# Recognizing an acidic surface on a bacterial thioredoxin family protein

A surface rich in carboxylates is hard to bind. Its charges are well solvated, and a partner that displaces their water must offer hydrogen bonds or opposite charges in return. The site considered here, on a bacterial thioredoxin family protein, mixes aspartates and glutamates with a few aliphatic side chains, and the binder is a nanobody. All structures and binding effects described are model predictions, and experiments might show something different.

Target sequence: MKFVELKSQEMLEELKKEGKYLLYFKTSTCNVCDVMQEKIKEKFEDIDLSMGLVQIETMPALRGQYLVFSGPTLLVFDGEKEIHRESRFIELDRLERVLDLWLS

Starting nanobody sequence: QVQLVESGGGLVQAGGSLRLSCAASGSPIAMAVNGWYRQAPGKQRELVATIRSPDDIEYADSVKGRFTISRDNAKNTVYLQMNSLKPEDTAVYYCRHNRKYGGERYDYWGQGTQVTVSS

Co-folded model of the target and the binder:
Amino acid sequence: MKFVELKSQEMLEELKKEGKYLLYFKTSTCNVCDVMQEKIKEKFEDIDLSMGLVQIETMPALRGQYLVFSGPTLLVFDGEKEIHRESRFIELDRLERVLDLWLS
Amino acid sequence: QVQLVESGGGLVQAGGSLRLSCAASGSPIAMAVNGWYRQAPGKQRELVATIRSPDDIEYADSVKGRFTISRDNAKNTVYLQMNSLKPEDTAVYYCRHNRKYGGERYDYWGQGTQVTVSS
């Protein structure tokens, strides 16, 4: 899985052009977010998808746009459609099943 | 039940080209390391190319600049474009699909397709 730090709206628009992608929202002081990010990287190392990393403090408008109220929050997009969402207690086995069925 | 079906092999003269296809079913290629391997008579199976993403591709030294691995995630198919073929490229070509699922690593192979390069 390719991790892309989103620092601007333009970078988000480039990510969206991939058609299928993930967003991962975190806060700057969230150690749990960093540990979960590494677990995602290890578990999904082989997957051909991009994950946009959004630090909420850097891009606060996206919090309201995507209705994100806590870190970590993981979103899955198929084009403009949000197909999956997990917050705080991200269940990686469930995410794996969602991705497997969706990409089948 | 994961299945991999290779196609596009055949007989070709040296300097010619072939395009191999590996159609996968039962597992998305987007969640795996996909690759091509080959085995000549009396030799061990050897790596030709692997692809994890468009930015993560590896080639054997013997095929660099002549062969191109690619994929189409929508068709769940992996390709090997083989140009400037040499008699030394004569082998059975196998596609490989290697993925993690549920904490385990699974390894799947196709039945192979014959490539014969005549001088």

Numbering runs sequentially along each chain and follows no antibody scheme. Every substitution is in the nanobody, and each mutant is compared with the template, the best design up to that point.

In the starting complex, CDR1 lies against the target's I47, L99, D100 and L103, and forms a backbone hydrogen bond with its D48. CDR2 and the framework reach the target's K2, D46 and D48. CDR3 spans the target's loop at E45 and D46 and the helix bearing E96 and D100.

## The face of the target helix

The first mutant carries Y101K in CDR3, where the tyrosine rests against the target's E96 and D100. No change in binding is expected. The lysine only grazes these acids, while the nanobody's P28 gains contact with D100. A flexible amine that stays in water probably earns little from nearby carboxylates.

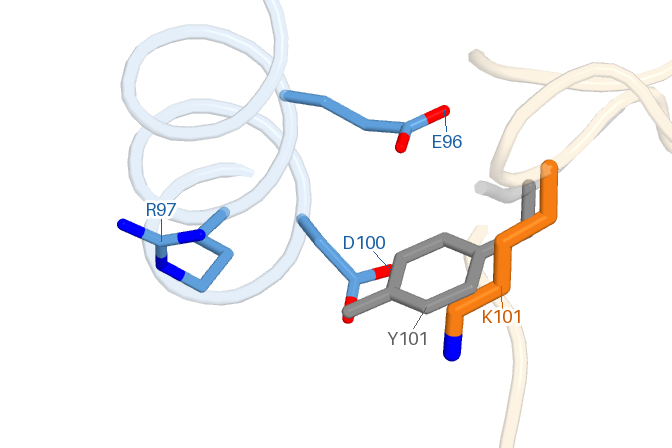
Y101K beside target E96, R97 and D100, with the old side chain in gray, the new one in orange and target residues in blue. These views use one predicted model apiece and draw its polar contacts as dashes; only those that persist from model to model count as bonds in the text.

A30S and Y101R come together next. In CDR1, A30 makes the backbone hydrogen bond to target D48, while Y101 lies on the acidic helix. The pair is expected to be neutral. Serine keeps the backbone bond and arginine forms a salt bridge with target D100, but the framework's N73 loses its hydrogen bond to D48. The gain and loss may offset each other.

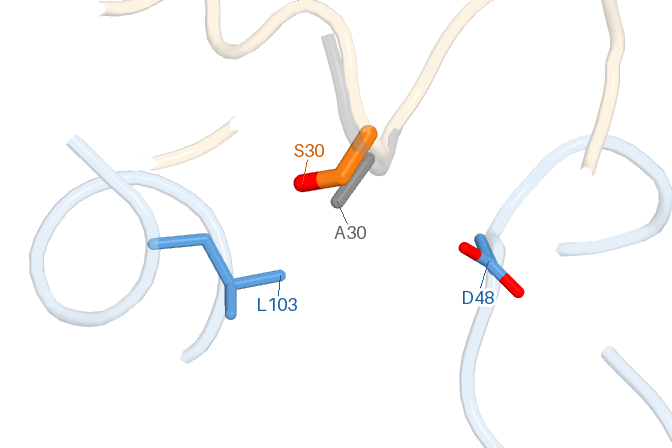
A30S with target D48 and L103.

P28T replaces a CDR1 proline that sits against target L103. Predicted binding stays about level. Threonine hydrogen-bonds to target D100 and contacts L103 and S104, and the nanobody's A30 and S53 gain contacts with L103 and D48, respectively. Meanwhile M31 leaves L103, Y101 leaves D100, and the bond from N73 to D48 disappears. The interface seems to rearrange without net profit.

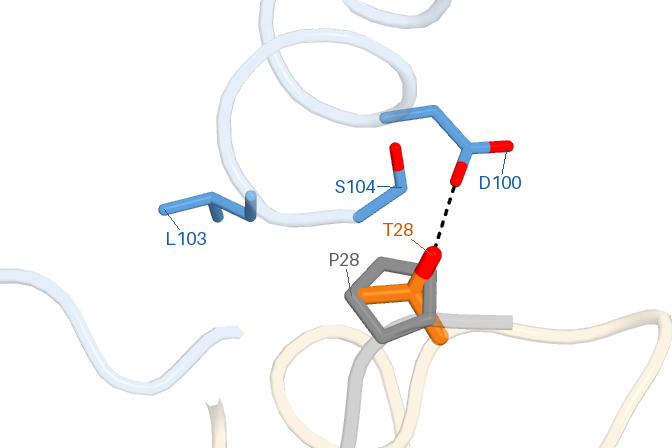
P28T with target D100, L103 and S104.

## CDR1 and the target's acidic loop

A30F puts an aromatic ring on the residue whose backbone pairs with target D48. This is expected to hurt, and the model cannot place the mutant reliably. A backbone hydrogen bond requires close approach, which alanine and serine allow but a phenyl ring may obstruct.

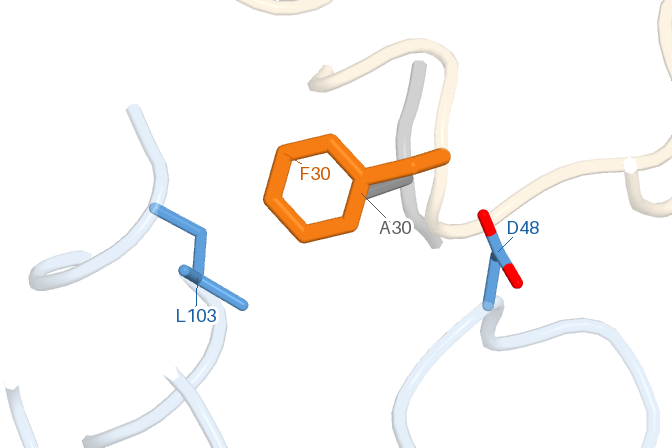
A30F with target D48 and L103.

In V33Y, a CDR1 valine that leans on target D46 becomes tyrosine. The expected effect is negligible. Tyrosine makes only glancing contact with the aspartate, which suggests that the valine's packing contributes little.

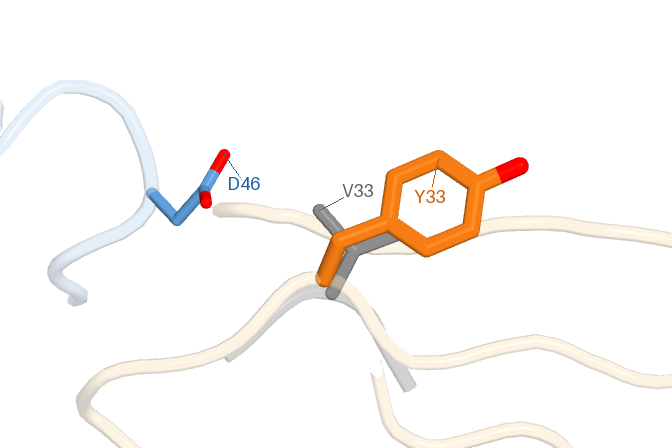
V33Y with target D46.

Another mutant combines P28F, at the contact with target L103, and N98Q, at a CDR3 residue that just brushes target D46. Together they are expected to hurt severely, and no dependable binding mode emerges. Replacing a compact, rigid proline with phenylalanine could disturb CDR1, but the glutamine may also contribute.

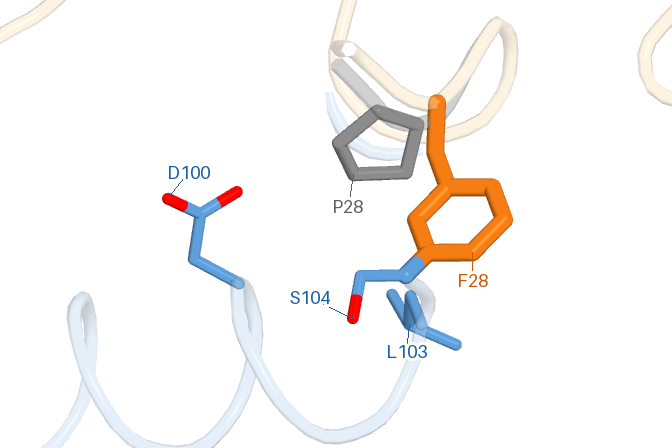
P28F with target D100, L103 and S104.

P28I changes the same proline and is paired with S53T in CDR2, where the serine is marginally in contact with target D48. This combination too is expected to hurt badly, leaving the complex poorly defined. Both new residues branch at the beta carbon and may crowd their loops, though their effects cannot be separated.

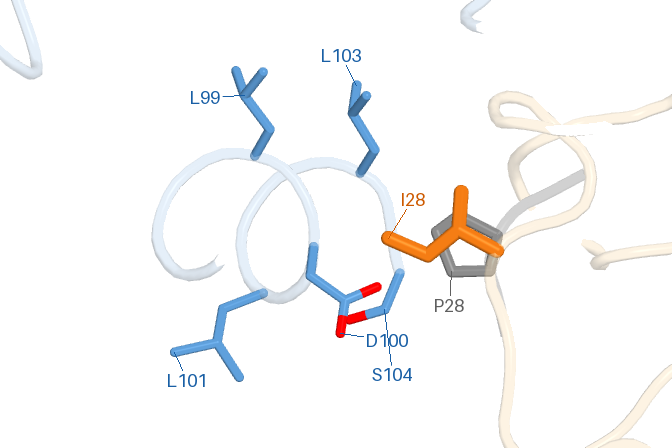
P28I with target L99, D100, L101, L103 and S104.

A32V and K100E are introduced together. A32 in CDR1 hardly reaches target D46, whereas K100 in CDR3 hydrogen-bonds to the backbone of target E42 and forms a salt bridge with E45. The mutant is expected to hurt binding greatly and has no trustworthy docked structure. Glutamate cannot donate that hydrogen bond and should repel E45, a plausible cause, although the added bulk at position 32 may matter too.

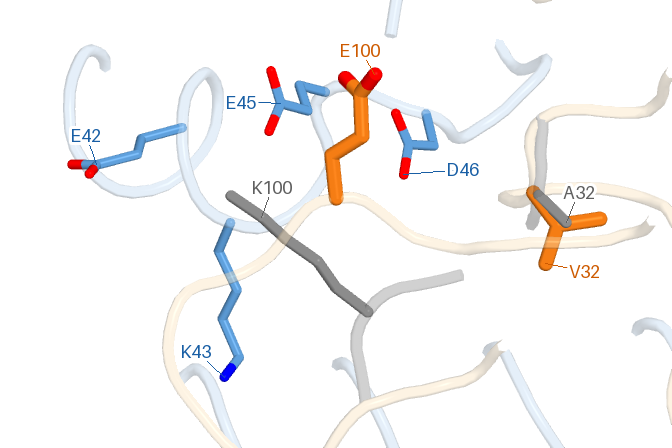
K100E and A32V, laid onto the earlier design's pose, with target E42, K43, E45 and D46.

M31V shortens the CDR1 methionine that covers the target's I47, L99, D100 and L103. It is expected to make little difference. Valine retains I47 and L103 while giving up L99 and D100, so partial coverage of this hydrophobic patch can apparently suffice.

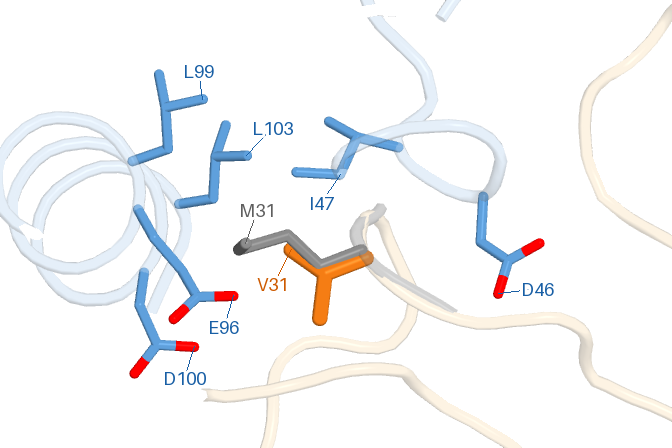
M31V with target D46, I47, E96, L99, D100 and L103.

A32G removes the methyl group from the alanine at the fringe of target D46. The substitution is expected to help, and this mutant becomes the template. Glycine is just as peripheral to D46, so contacts do not explain the gain. Its backbone freedom may let CDR1 settle more comfortably.

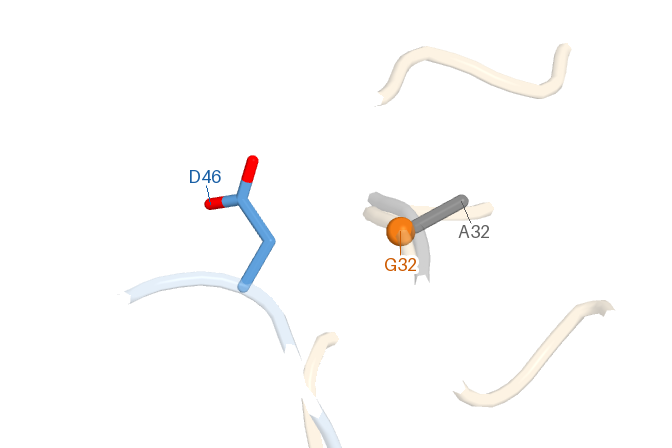
A32G with target D46.

## The hydrophobic patch and its charged border

Y101K is tested on the G32 template, where the tyrosine still lies against target E96 and D100. Again it is expected to be neutral. Lysine skims both acids, and the nanobody's P28 loses a contact that this template makes with target S104. Proximity to carboxylates alone seems to offer little here.

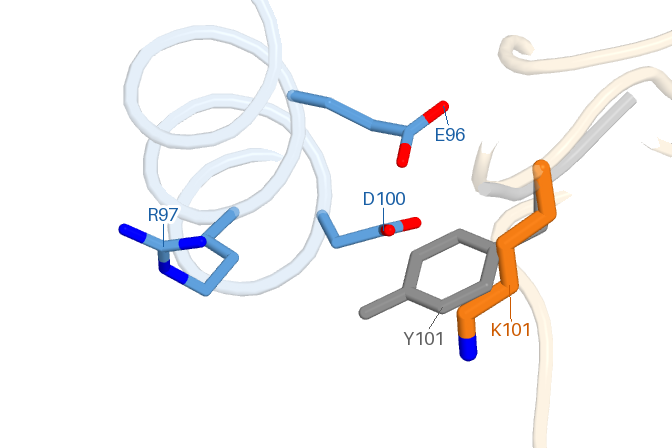
Y101K with target E96, R97 and D100.

M31L exchanges the methionine on target I47, L99, D100 and L103 for a residue of similar size. It is expected to hurt. Leucine keeps these contacts except L99, but valine also loses L99 without penalty on the earlier template, so that loss is an insufficient explanation. Leucine's branch, farther from the backbone, may fit less well than either a flexible methionine or a short valine.

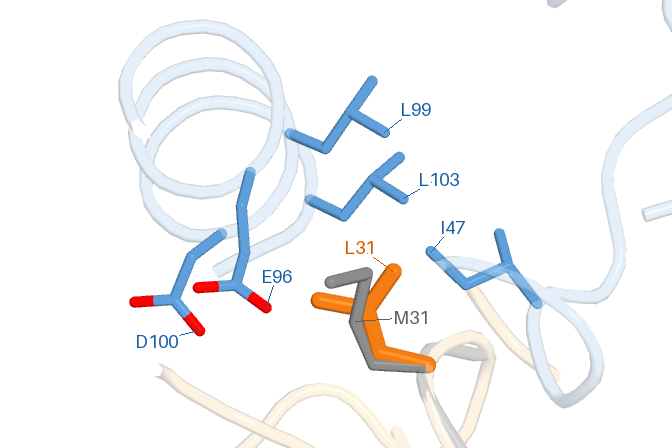
M31L with target I47, E96, L99, D100 and L103.

V33R returns to the valine that rests on target D46. Arginine is expected to help, and joins G32 in the template. It only brushes D46, and R52 in CDR2 loses its salt bridge to that residue, so direct contacts do not account for the improvement. Since uncharged tyrosine brings no gain here, longer-range attraction to the acidic loop is a reasonable inference.

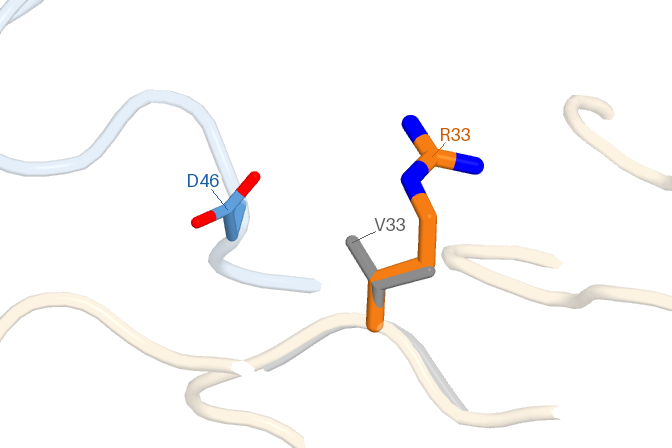
V33R with target D46.

P28L alters a proline that, in the current template, contacts target D100, L103 and S104. This single substitution is expected to hurt severely. Leucine touches the same residues, and the nanobody's K100 loses its packing against target E45, which seems too little to explain so large an effect. Because threonine is tolerated earlier, the proline ring is probably dispensable, and the difficulty may be fitting a larger nonpolar side chain here.

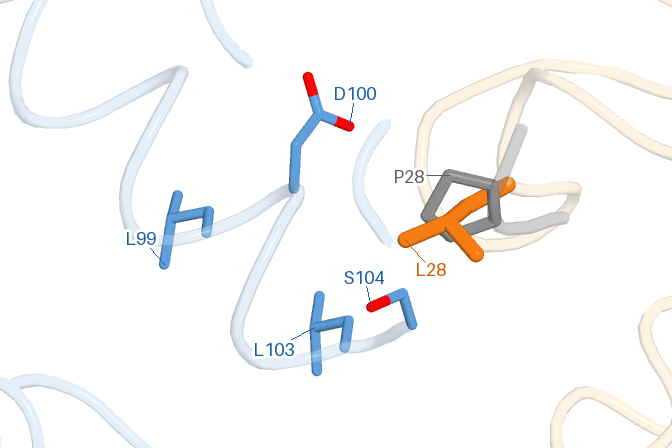
P28L with target L99, D100, L103 and S104.

## CDR3 and CDR1 beside the carboxylates

Y101G removes the whole side chain of the tyrosine, which now rests on target E96. Binding is expected to remain much the same. Glycine scarcely contacts E96, but the nanobody's R99 gains a salt bridge to it. The ring appears unnecessary, or else its neighbor compensates.

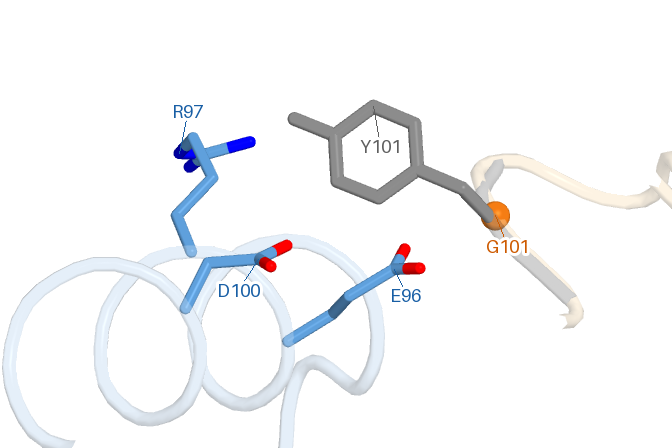
Y101G with target E96, R97 and D100.

Y101N puts a small amide in place of that same ring on target E96. No appreciable effect is expected. Asparagine makes only slight contact with target E96 and D100, consistent with an exposed position that accepts very different side chains.

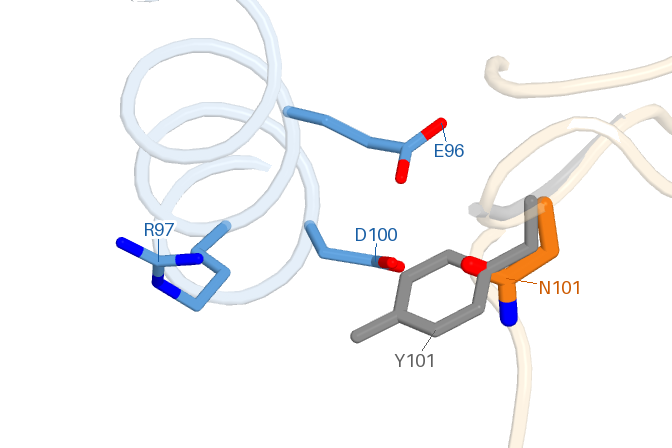
Y101N with target E96, R97 and D100.

P28I is now combined with R105D. The proline contacts target D100, L103 and S104, and the CDR3 arginine forms salt bridges with target E45 and D46. The pair is expected to hurt greatly, and the model finds no convincing complex. Aspartate would face like charges, while isoleucine resembles the leucine that is poorly tolerated at position 28. Either could be responsible.

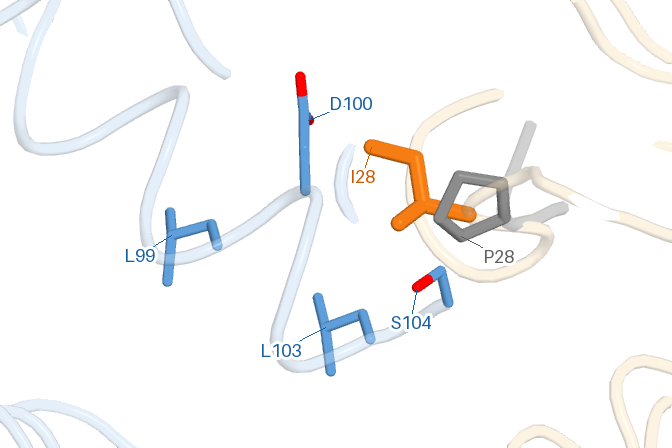
P28I with target L99, D100, L103 and S104.

I29V accompanies Y101K in another mutant. I29 in CDR1 has no persistent contact with the target, and Y101 rests on target E96. The combination is expected to help, and both substitutions enter the template. Valine also stays clear of the target and lysine grazes E96 and D100, but the nanobody's R52 regains its salt bridge with D46. A subtle adjustment of the loops may be responsible. Y101K alone is neutral on earlier templates, but neither substitution is tested alone on this one, so the credit belongs to the pair.

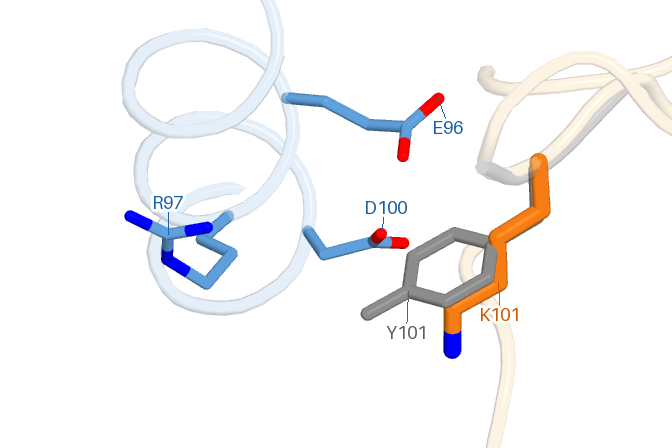
Y101K with target E96, R97 and D100.

N98S shortens the CDR3 asparagine at the margin of target D46. It is expected to leave binding about unchanged and is not carried forward. Serine remains marginal, while the nanobody's R52 trades its D46 salt bridge for a hydrogen bond to the backbone of target I47, and S53 settles against D48. These exchanges appear to balance.

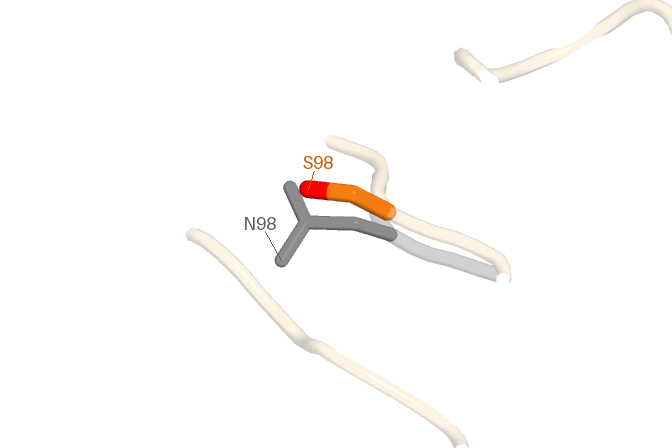
N98S, with no target residue close enough to be drawn.

## What the target asks of a binder

The best design carries I29V, A32G, V33R and Y101K. It is predicted to bind far better than the starting nanobody, with a confidently modelled interface.

Final nanobody sequence: QVQLVESGGGLVQAGGSLRLSCAASGSPVAMGRNGWYRQAPGKQRELVATIRSPDDIEYADSVKGRFTISRDNAKNTVYLQMNSLKPEDTAVYYCRHNRKKGGERYDYWGQGTQVTVSS

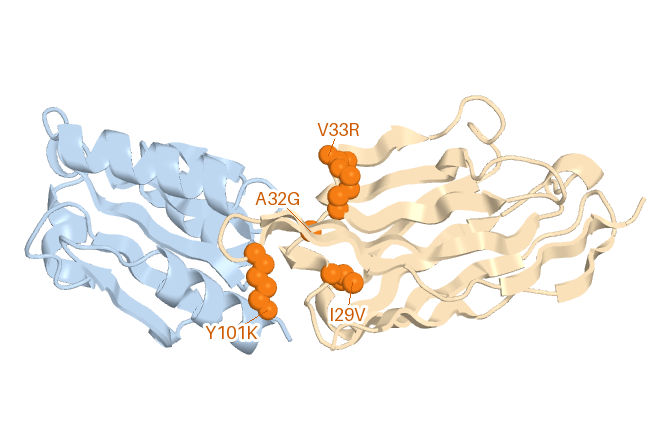
The whole final complex, with the target in pale blue, the nanobody in pale orange and the side chains that differ from the start as orange spheres.

The predictions favor a small hydrophobic contact surrounded by complementary charges. The nanobody's M31 covers target I47, L99 and L103, with P28 alongside on D100 and L103. Basic side chains meet the target's acids: R52 pairs with D46, R71 with D48, R99 with D100, K100 with E45, and R105 with E45 and D46. The nanobody's D55 answers target K2. Hydrogen bonds from A30 and N73 to target D48, from K100 to E42 and from G102 to E96 complete the arrangement.

In CDR1, the predictions favor proline or threonine at 28, a small residue at 30, methionine or valine at 31, glycine at 32 and arginine at 33. Position 101 is permissive, and its lysine is favored only in company with V29. The predictions disfavor larger nonpolar residues at 28, phenylalanine at 30 and leucine at 31. Acids at 100 or 105 also look unwise, although that evidence comes only from double mutants. All the retained substitutions lie at positions with little or no direct target contact in the final complex, which suggests preserving the central contacts while tuning loop shape and charge around them.